# Designing an antibody Fv against a phage tail assembly protein

The target is a phage tail assembly protein from Rhizobium leguminosarum.

Target sequence: MITYQLSKPVEHGGHTYQNLSFRAPETGDLIAAEQFKGQISQTVAMLAMMSDVPLPAFKRVPLRELYQIMELTKDFLGNALATTGD

Starting Fv, numbered sequentially along each chain: VH: QVQLVQSGAEVKKPGASVKVSCKASGYDFKYDFIHWVRQAPGQGLEWMGTINVLLDLTNYAQKFQGRVSMTRDTSTSTVYMELSSLRYEDTAVYYCARSGLYQDDDGDVDANDALDYWGQGTLVTVSS VL: QSVLTQPASVSGSPGQSITISCTGTSSDVGDLDGVSWYQQHPGKAPKLMIYEVSERASGVSSRFSGSKSGNTASLTISGLQAEDEADYYCFSWLKGNRAVFGGGTKLTVL

Predicted structure:
């Protein structure tokens, strides 16, 4: 479990997201991510699912903080994406 | 300003290898995917593969599996493509191109899985 | 050659509209939701024009538009100008995290 606190909360659908928790990805996450066309789109979708944040809300995370999240989660992402690469 | 600058033209013999560099400047390329695309004289564009710079993970077109290697050096903001066991038909211009994340005017992060910036190209000639 | 089929050439007169097609010929191509289009003038690197079917890249004239129907994507150039004379390529992701270009279309402005 990797945690990250957003500098400002993100509001979506009556919910507030600020303290994010990223679990290790599961096979179901990989399957769901395949619906997205392109490797970058799949990565963003994976992070949203790993944190249980709706994708529209996750996309409101400032880009600089998204880069920090990617750094923190890169071992999770590397393991998951390596198993999907054929 | 985003810029991808490639190494200069090369002449190689059949059976040799070539290593082309692609240096990023004007931004932090660590979060990019860098693609390699080649174009033989008078022919179309051919996708060779991509490297996820952050994760050091590669995906190659099946045609090039076993002959292509893509690596990166984050300290110099440079990606390399090496093609081995060169043949005459490998004569082509080799391009690097990037795809990555951006943030739109509404503040939403979007993925740009397209190839939005391209290097100038590197001519590799395989001849005896 | 490619699982994305484009006409080899198209032509038009200045001021006309023309359309270049890009048709998926394999189940590996999917529905073309991520298709992008590139313009290449002779001796130059390709330039991104349209991404995600219909989104114009920064600095690209509104004369360029993209669409799709079924397994065919289309690039439309309205108000054709001499500088539009170039080669045009579609690009799409395949299943299994691979990608492909169409065979290319030479646009001639007469």
């Amino acid at each position: 479990m990797i945690t990250y606190q957003l500098s400002k909360p993100v509001e979506h659908g009556g919910h507030t997201y600020q303290n994010l928790s990223f679990r290790a990805p599961e096979t179901g996450d990989l399957i769901a991510a395949e619906q997205f066309k392109g490797q970058i789109s799949q990565t963003v979708a994976m992070l949203a699912m790993m944190s249980d944040v709706p994708l529209p809300a996750f996309k409101r995370v400032p880009l600089r903080e998204l880069y920090q999240i990617m750094e923190l989660t890169k071992d999770f992402l590397g393991n998951a994406l390596a198993t999907t690469g054929d | 300003q985003v810029q991808l600058v490639q190494s200069g033209a090369e002449v190689k013999k059949p059976g040799a290898s070539v290593k082309v560099s692609c240096k990023a400047s004007g931004y932090d390329f660590k979060y990019d995917f860098i693609h390699w695309v080649r174009q033989a004289p008078g022919q179309g564009l051919e996708w060779m593969g991509t490297i996820n710079v952050l994760l050091d993970l590669t995906n190659y077109a099946q045609k090039f599996q076993g002959r292509v290697s893509m690596t990166r050096d984050t300290s110099t903001s440079t990606v390399y493509m090496e093609l081995s066991s060169l043949r005459y038909e490998d004569t082509a211009v080799y391009y690097c191109a990037r795809s990555g994340l951006y943030q739109d005017d509404d503040g939403d992060v979007d993925a740009n899985d397209a190839l939005d910036y391209w290097g100038q190209g590197t001519l590799v000639t395989v001849s005896s | 050659q490619s699982v994305l089929t484009q006409p080899a050439s198209v032509s038009g007169s200045p001021g006309q509209s023309i359309t270049i097609s890009c048709t998926g010929t394999s189940s590996d191509v999917g529905d073309l939701d991520g298709v992008s289009w590139y313009q290449q003038h002779p001796g130059k690197a390709p330039k991104l024009m349209i991404y995600e079917v219909s989104e114009r890249a920064s600095g690209v004239s509104s004369r360029f538009s993209g669409s799709k129907s079924g397994n065919t994507a289309s690039l439309t150039i309205s108000g054709l100008q001499a500088e539009d004379e170039a080669d045009y390529y579609c690009f799409s992701w395949l299943k299994g995290n691979r990608a492909v270009f169409g065979g290319g279309t030479k646009l001639t402005v007469l």

All structures and binding effects here are computed, not measured.

## 1. Heavy-chain G100F and light-chain N97D

Heavy-chain Gly100 only grazes target Ile40. Light-chain Asn97 rests against target Gln39 and hydrogen-bonds to it through its own backbone.

This mutant is predicted to bind more loosely than the starting design, which we keep. It has no reliable docked structure, so contacts cannot tell us whether the added ring or the added charge is responsible.

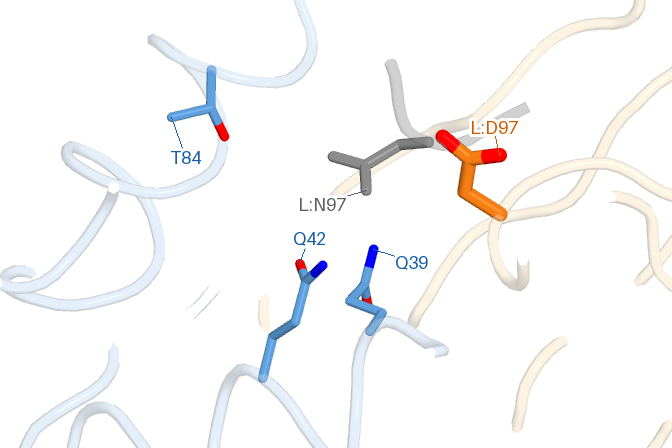
Light-chain N97D near target Gln39, Gln42 and Thr84, with the old side chain gray, the new one orange and target residues blue. In every panel, a dashed line is a polar contact in that particular model; the description keeps to bonds found in a majority of the models.

## 2. Heavy-chain N59S and D113T

Heavy-chain Asn59 brushes target Gln39 and Gly85. Heavy-chain Asp113 lies against target Gly38 and Ile40, and hydrogen-bonds to the backbone of Gln39, Ile40 and Ser41 and to the Ser41 side chain.

The predicted verdict on this pair is a loss, and it is dropped. No dependable pose emerges. Target Gln39 begins a helix, whose exposed backbone NH groups suit a carboxylate, so short, neutral threonine may be a poor substitute. N59S could also contribute.

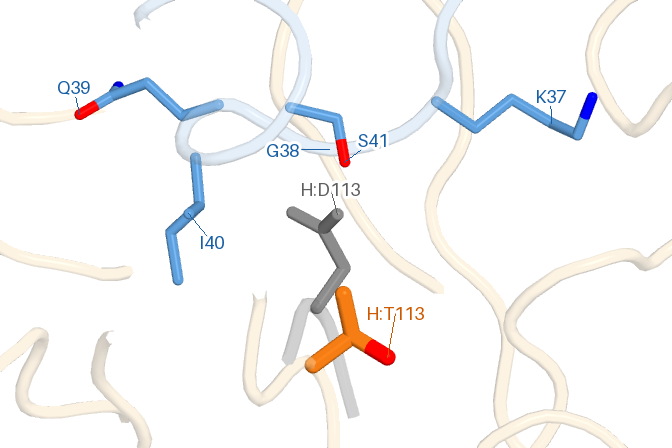
Heavy-chain D113T beside target Lys37 through Ser41.

## 3. Heavy-chain F33K and V109I

Heavy-chain Phe33 covers target Gln39 and Ile40. Heavy-chain Val109 shares a backbone-to-backbone hydrogen bond with target Lys59 and touches Lys59, Leu63 and Leu66.

Introduce these mutations and you get a decline in predicted binding, so neither is kept. The mutant cannot be placed with confidence. Putting a charge beside hydrophobic target Ile40 is a plausible cost, though we cannot separate it from V109I.

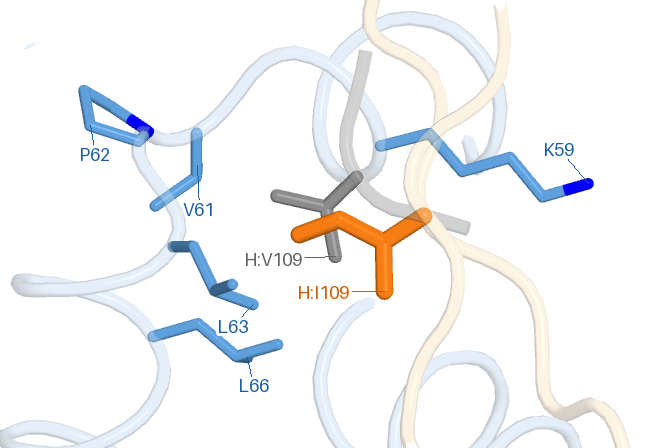
Heavy-chain V109I near target Lys59, Leu63 and Leu66.

## 4. Heavy-chain L54M and D113Q, light-chain D33Y

Heavy-chain Leu54 sits against target Met70 and Lys74, while heavy-chain Asp113 caps the target helix at Gln39 to Ser41. Light-chain Asp33 scarcely reaches target Lys37.

The combination is predicted to be affinity-reducing, and the starting design stands. Its binding geometry is uncertain. Glutamine can form hydrogen bonds but lacks the negative charge that complements the start of a helix, which is one possible explanation among three changes.

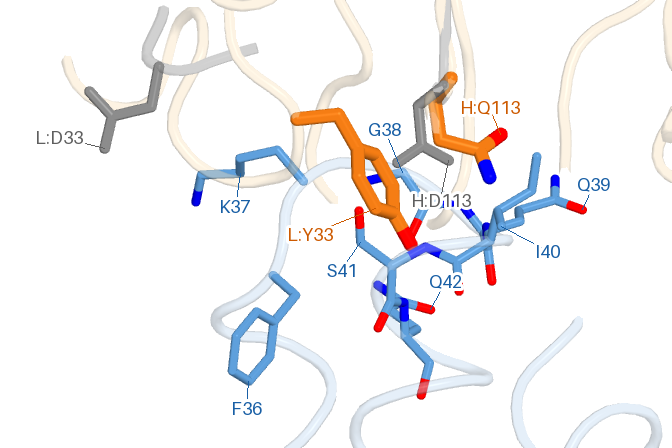
Heavy-chain D113Q and light-chain D33Y, laid onto the earlier design's pose, with target Phe36 through Gln42.

## 5. Heavy-chain G107E and light-chain D31Y

Heavy-chain Gly107 makes glancing contact with target Lys59 and Arg60, as light-chain Asp31 does with target Lys37.

This mutant is predicted to bind on par with the best design so far, and is not adopted. The new Glu107 only brushes target Lys59, and the new Tyr31 finds no lasting partner. Both positions seem peripheral: placing an acid near basic residues does not guarantee a salt bridge.

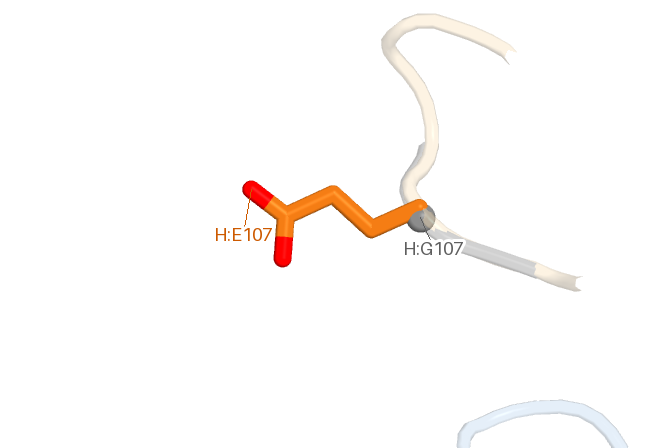
Heavy-chain G107E, with no target residue close enough to draw.

## 6. Heavy-chain T50N and G100R

Heavy-chain Thr50 lightly touches target Gln39, and heavy-chain Gly100 is similarly marginal at target Ile40.

The computed verdict is neutral, so we stay with the starting design. The new Asn50 hydrogen-bonds to target Gln39, and the new Arg100 to target Tyr67. However, heavy-chain Asp113 and light-chain Asn97 both lose their hydrogen bonds to Gln39. The gains and losses may simply cancel.

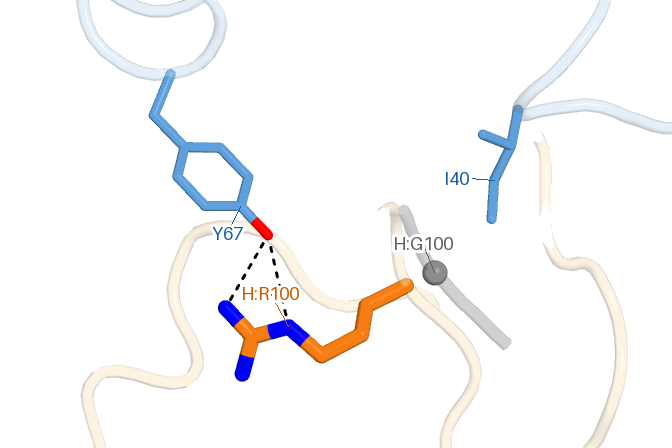
Heavy-chain G100R with target Ile40 and Tyr67.

## 7. Heavy-chain L101F and D113E

Heavy-chain Leu101 nestles against target Ile40, Leu63 and Tyr67. Heavy-chain Asp113 holds the target backbone from Gln39 to Ser41, along with the Ser41 hydroxyl.

Make these mutations and you get a large improvement in predicted binding. This becomes the best design so far.

The new Phe101 keeps leucine's partners and adds target Thr43, Val44, Leu66 and Met70. The new Glu113 retains the bonds to target Ile40 and Ser41 but gives up the one to Gln39. Target Arg60 also gains a hydrogen bond with the backbone of heavy-chain Asp106 and a salt bridge with heavy-chain Asp108. Fuller occupation of a hydrophobic pocket between helices is the likeliest reason, although neither mutation is tested alone.

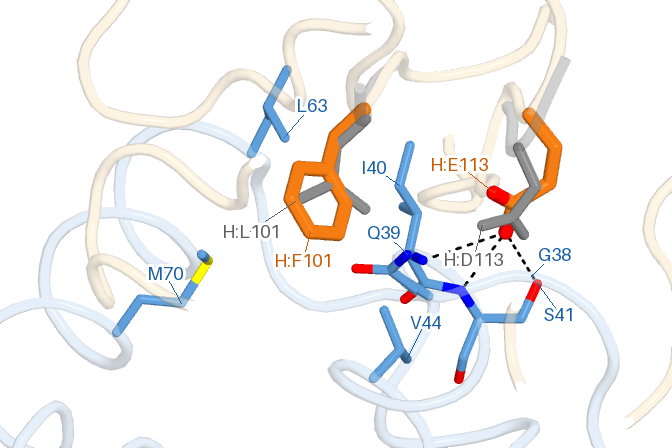
Heavy-chain L101F and D113E with target Ile40, Ser41, Val44, Leu63 and Met70.

## 8. Heavy-chain L57F and G107R

Heavy-chain Leu57 lies along a target helix at Gly78, Leu81 and Ala82. Heavy-chain Gly107 skims target Lys59 and Arg60.

The pair is computed to be strongly affinity-reducing and is discarded. With no trustworthy pose, we can only speculate: the rigid ring may fit poorly against the helix, or arginine may be repelled by the two basic target residues.

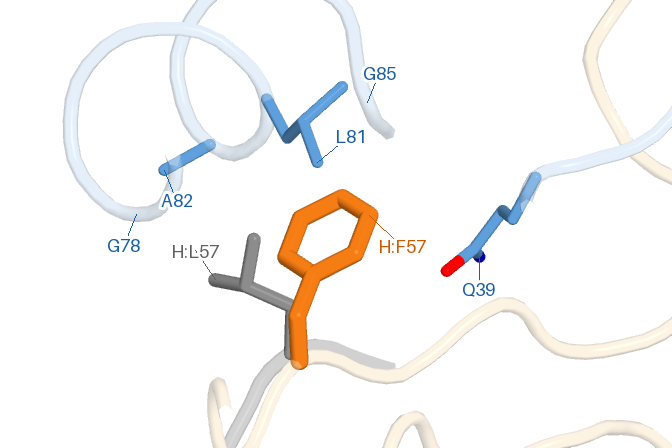
Heavy-chain L57F near target Gly78, Leu81 and Ala82.

## 9. Heavy-chain F33D and A111G

Heavy-chain Phe33 contacts target Gln39 and Ile40, and heavy-chain Ala111 contacts target Ile40 and Ser41.

This mutant is expected to bind more loosely than the best design so far, and is set aside. The new Asp33 keeps only target Ile40, which the new Gly111 hardly reaches. Packing against target Gln39 passes from light-chain Asn97 to heavy-chain Leu57. Asn97 now bonds to the backbone of target Gly38, and heavy-chain Asp110 forms a salt bridge with target Lys59. These additions apparently cannot repay the thinner nonpolar cover around Ile40.

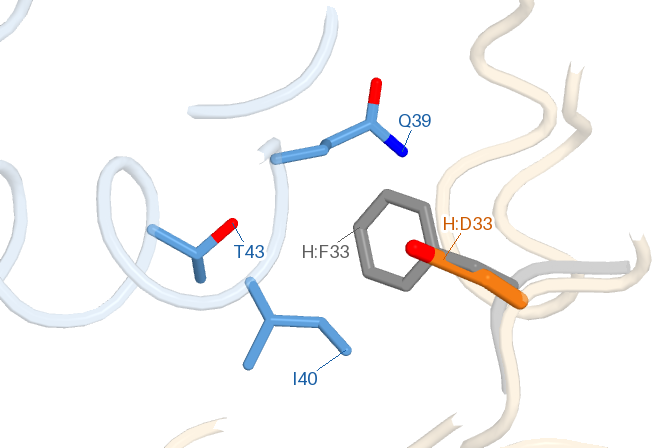
Heavy-chain F33D with target Gln39, Ile40 and Thr43.

## 10. Heavy-chain V109Y, light-chain W93E and N97H

Heavy-chain Val109 pairs backbones with target Lys59 and touches Leu63. Light-chain Trp93 lies across target Lys37, Gly38 and Gln39, while light-chain Asn97 touches Gln39 and hydrogen-bonds to Gln42.

The predicted verdict is a large loss, and none of the three is kept. No convincing complex forms in the model. Exchanging tryptophan's broad surface for an acid probably removes useful packing, and tyrosine may crowd valine's site, but the effects cannot be separated.

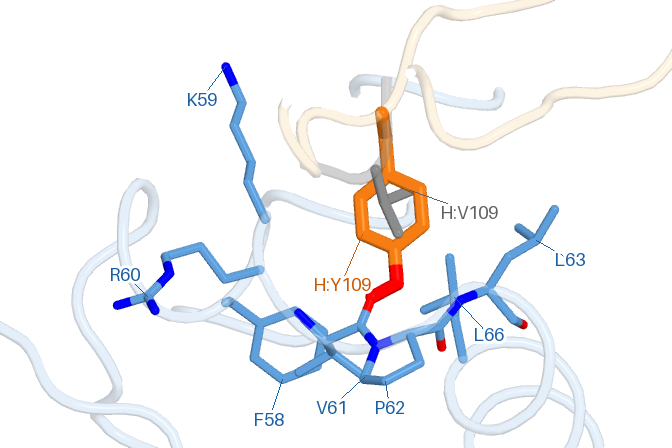
Heavy-chain V109Y near target Lys59, Leu63 and Leu66.

## 11. Heavy-chain L54F and D108I

Heavy-chain Leu54 leans on target Met70 and Lys74. Heavy-chain Asp108 forms a salt bridge with target Arg60.

Introduce this pair and predicted binding improves, so both are carried forward. The new Phe54 spans target Met70, Glu71 and Lys74, and the new Ile108 lies against target Lys59 and Arg60. Long charged side chains have nonpolar stems, and covering these may be worth more than an exposed salt bridge.

The surroundings shift too, which complicates the credit. Heavy-chain Leu55 trades target Lys74 for Leu81, and light-chain Asp31 gains a salt bridge with target Lys37. Less favorably, heavy-chain Arg72 approaches the like charge of Lys74, and heavy-chain Asp106 loses its bond to Arg60.

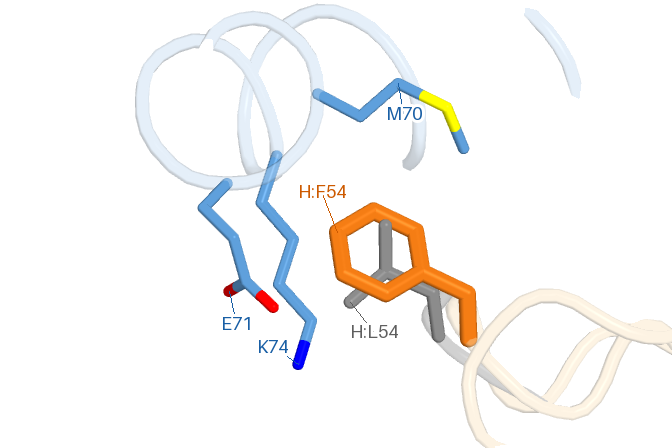
Heavy-chain L54F with target Met70, Glu71 and Lys74.

## 12. Heavy-chain T50G, D110H and E113D

Heavy-chain Thr50 just reaches target Gln39, and heavy-chain Asp110 has no stable target partner. Heavy-chain Glu113 touches target Gly38 and Ile40 and hydrogen-bonds to Ile40 and Ser41.

The set is predicted to be affinity-enhancing and gives the new best design so far. Neither Gly50 nor His110 steadily engages the target, but the restored Asp113 recovers its bond to the backbone of target Gln39 and rests against Ser41. The shorter acid may fit the helix end better, though it is not tested alone.

Elsewhere in the heavy chain, Asn52 replaces Asn59 in bonding to target Gln39, Tyr31 reaches target Met70, and Asp106 regains target Arg60. Heavy-chain Ile108 and Val109 lose packing against target Lys59 and Leu66, respectively.

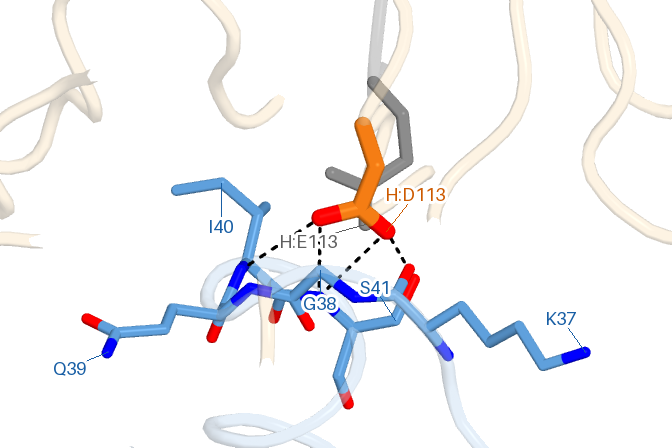
Heavy-chain E113D beside target Lys37 through Ser41.

## 13. Heavy-chain S99T and I108V

Heavy-chain Ser99 has only faint contact with target Ile40, while heavy-chain Ile108 rests on target Arg60.

This mutant is predicted to be a looser binder than the best design so far, and is not kept. The new Thr99 presses against target Ile40, but heavy-chain Asp113 loses its packing there. The new Val108 touches target Lys59 instead of Arg60. Contacts are mostly exchanged, so they do not clearly explain the decline.

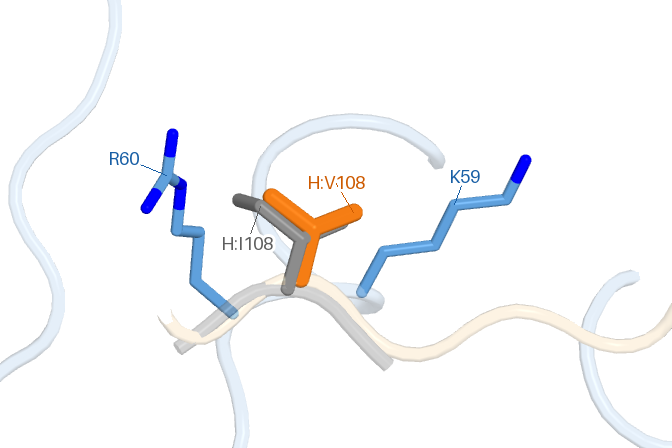
Heavy-chain I108V with target Lys59 and Arg60.

## 14. Heavy-chain D32E and N112L

Heavy-chain Asp32 and Asn112 both sit at the fringe of target Ile40.

The modelled verdict is neutral, and the best design so far stands. Both replacements remain marginal to Ile40, which probably explains their small effect. Heavy-chain Asp28 gains contact with target Tyr67 and heavy-chain Asn59 bonds to target Gln39, while heavy-chain Ala111 loses its backbone bond to target Ser41.

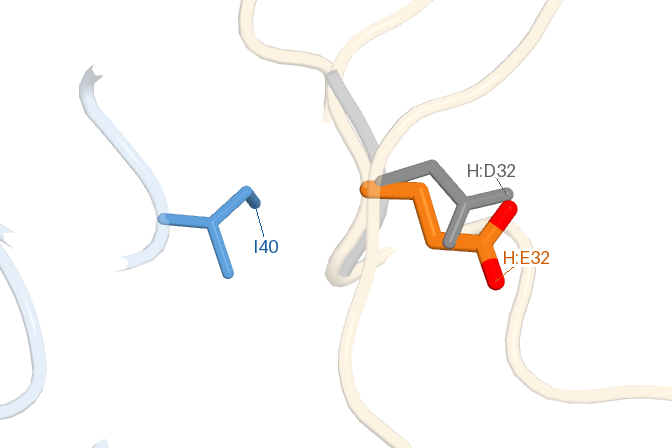
Heavy-chain D32E near target Ile40.

## 15. Heavy-chain Y31I and F33Q

Heavy-chain Tyr31 lies over target Tyr67, Met70 and Glu71 and hydrogen-bonds to Glu71. Heavy-chain Phe33 covers target Gln39 and Ile40.

Make these mutations and you get a large decline in predicted binding, so both are rejected. The new Gln33 keeps the same neighbors, but the new Ile31 loses target Glu71. The salt bridge from heavy-chain Lys30 to Glu71 also disappears, as do the contact of heavy-chain Phe101 with target Tyr67 and the bond from heavy-chain Ala111 to target Ser41. One or both rings may help to position the surrounding interface.

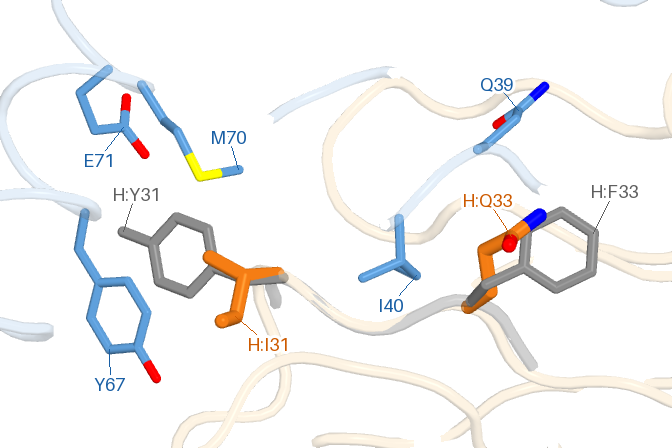
Heavy-chain Y31I and F33Q with target Gln39, Ile40, Tyr67, Met70 and Glu71.

## What this target wants from a binder

The best design overall is mutant 12, which differs from the start by heavy-chain T50G, L54F, L101F, D108I and D110H. It is predicted to bind far better than the starting design, with a confidently modelled interface.

Final sequence: VH: QVQLVQSGAEVKKPGASVKVSCKASGYDFKYDFIHWVRQAPGQGLEWMGGINVFLDLTNYAQKFQGRVSMTRDTSTSTVYMELSSLRYEDTAVYYCARSGFYQDDDGIVHANDALDYWGQGTLVTVSS VL: QSVLTQPASVSGSPGQSITISCTGTSSDVGDLDGVSWYQQHPGKAPKLMIYEVSERASGVSSRFSGSKSGNTASLTISGLQAEDEADYYCFSWLKGNRAVFGGGTKLTVL

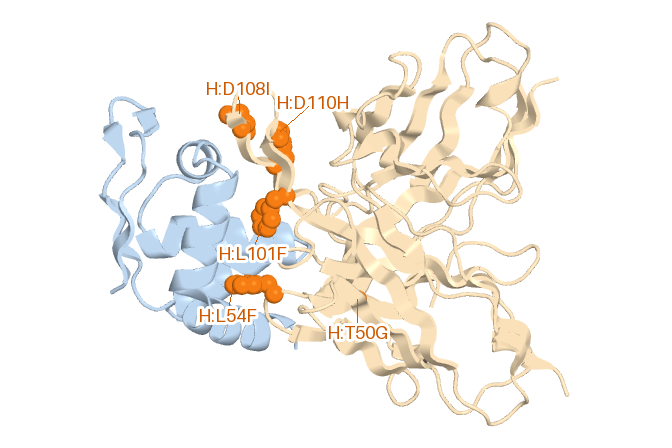
The final complex, with the target pale blue, the binder pale orange and side chains that differ from the start as orange spheres.

The predictions favor a hydrophobic center with an acidic anchor beside it. Heavy-chain Phe101 fills the pocket lined by target Ile40, Thr43, Val44, Leu63, Leu66, Tyr67 and Met70. A carboxylate at heavy-chain position 113, perhaps best aspartate, caps the target helix at Gln39 to Ser41.

Around this center, they favor aromatic rings: heavy-chain Tyr31 and Phe54 along the target helix from Tyr67 to Lys74, heavy-chain Phe33 over target Gln39 and Ile40, and light-chain Trp93 over target Lys37 and Gly38. Aliphatic side chains suit the flanks, with heavy-chain Leu55 and Leu57 against target Leu77 to Ala82, and heavy-chain Ile108 and Val109 against target Lys59, Arg60 and Leu63. Heavy-chain Lys30 adds a salt bridge to target Glu71, and light-chain Asn97 a hydrogen bond to target Gln42.

The predictions argue against neutralizing the anchor, removing the rings, or enlarging heavy-chain Leu57 or Val109, and they offer little reward for new hydrogen bonds that displace existing ones. Because every mutant combines several mutations, each preference for a single position remains an inference.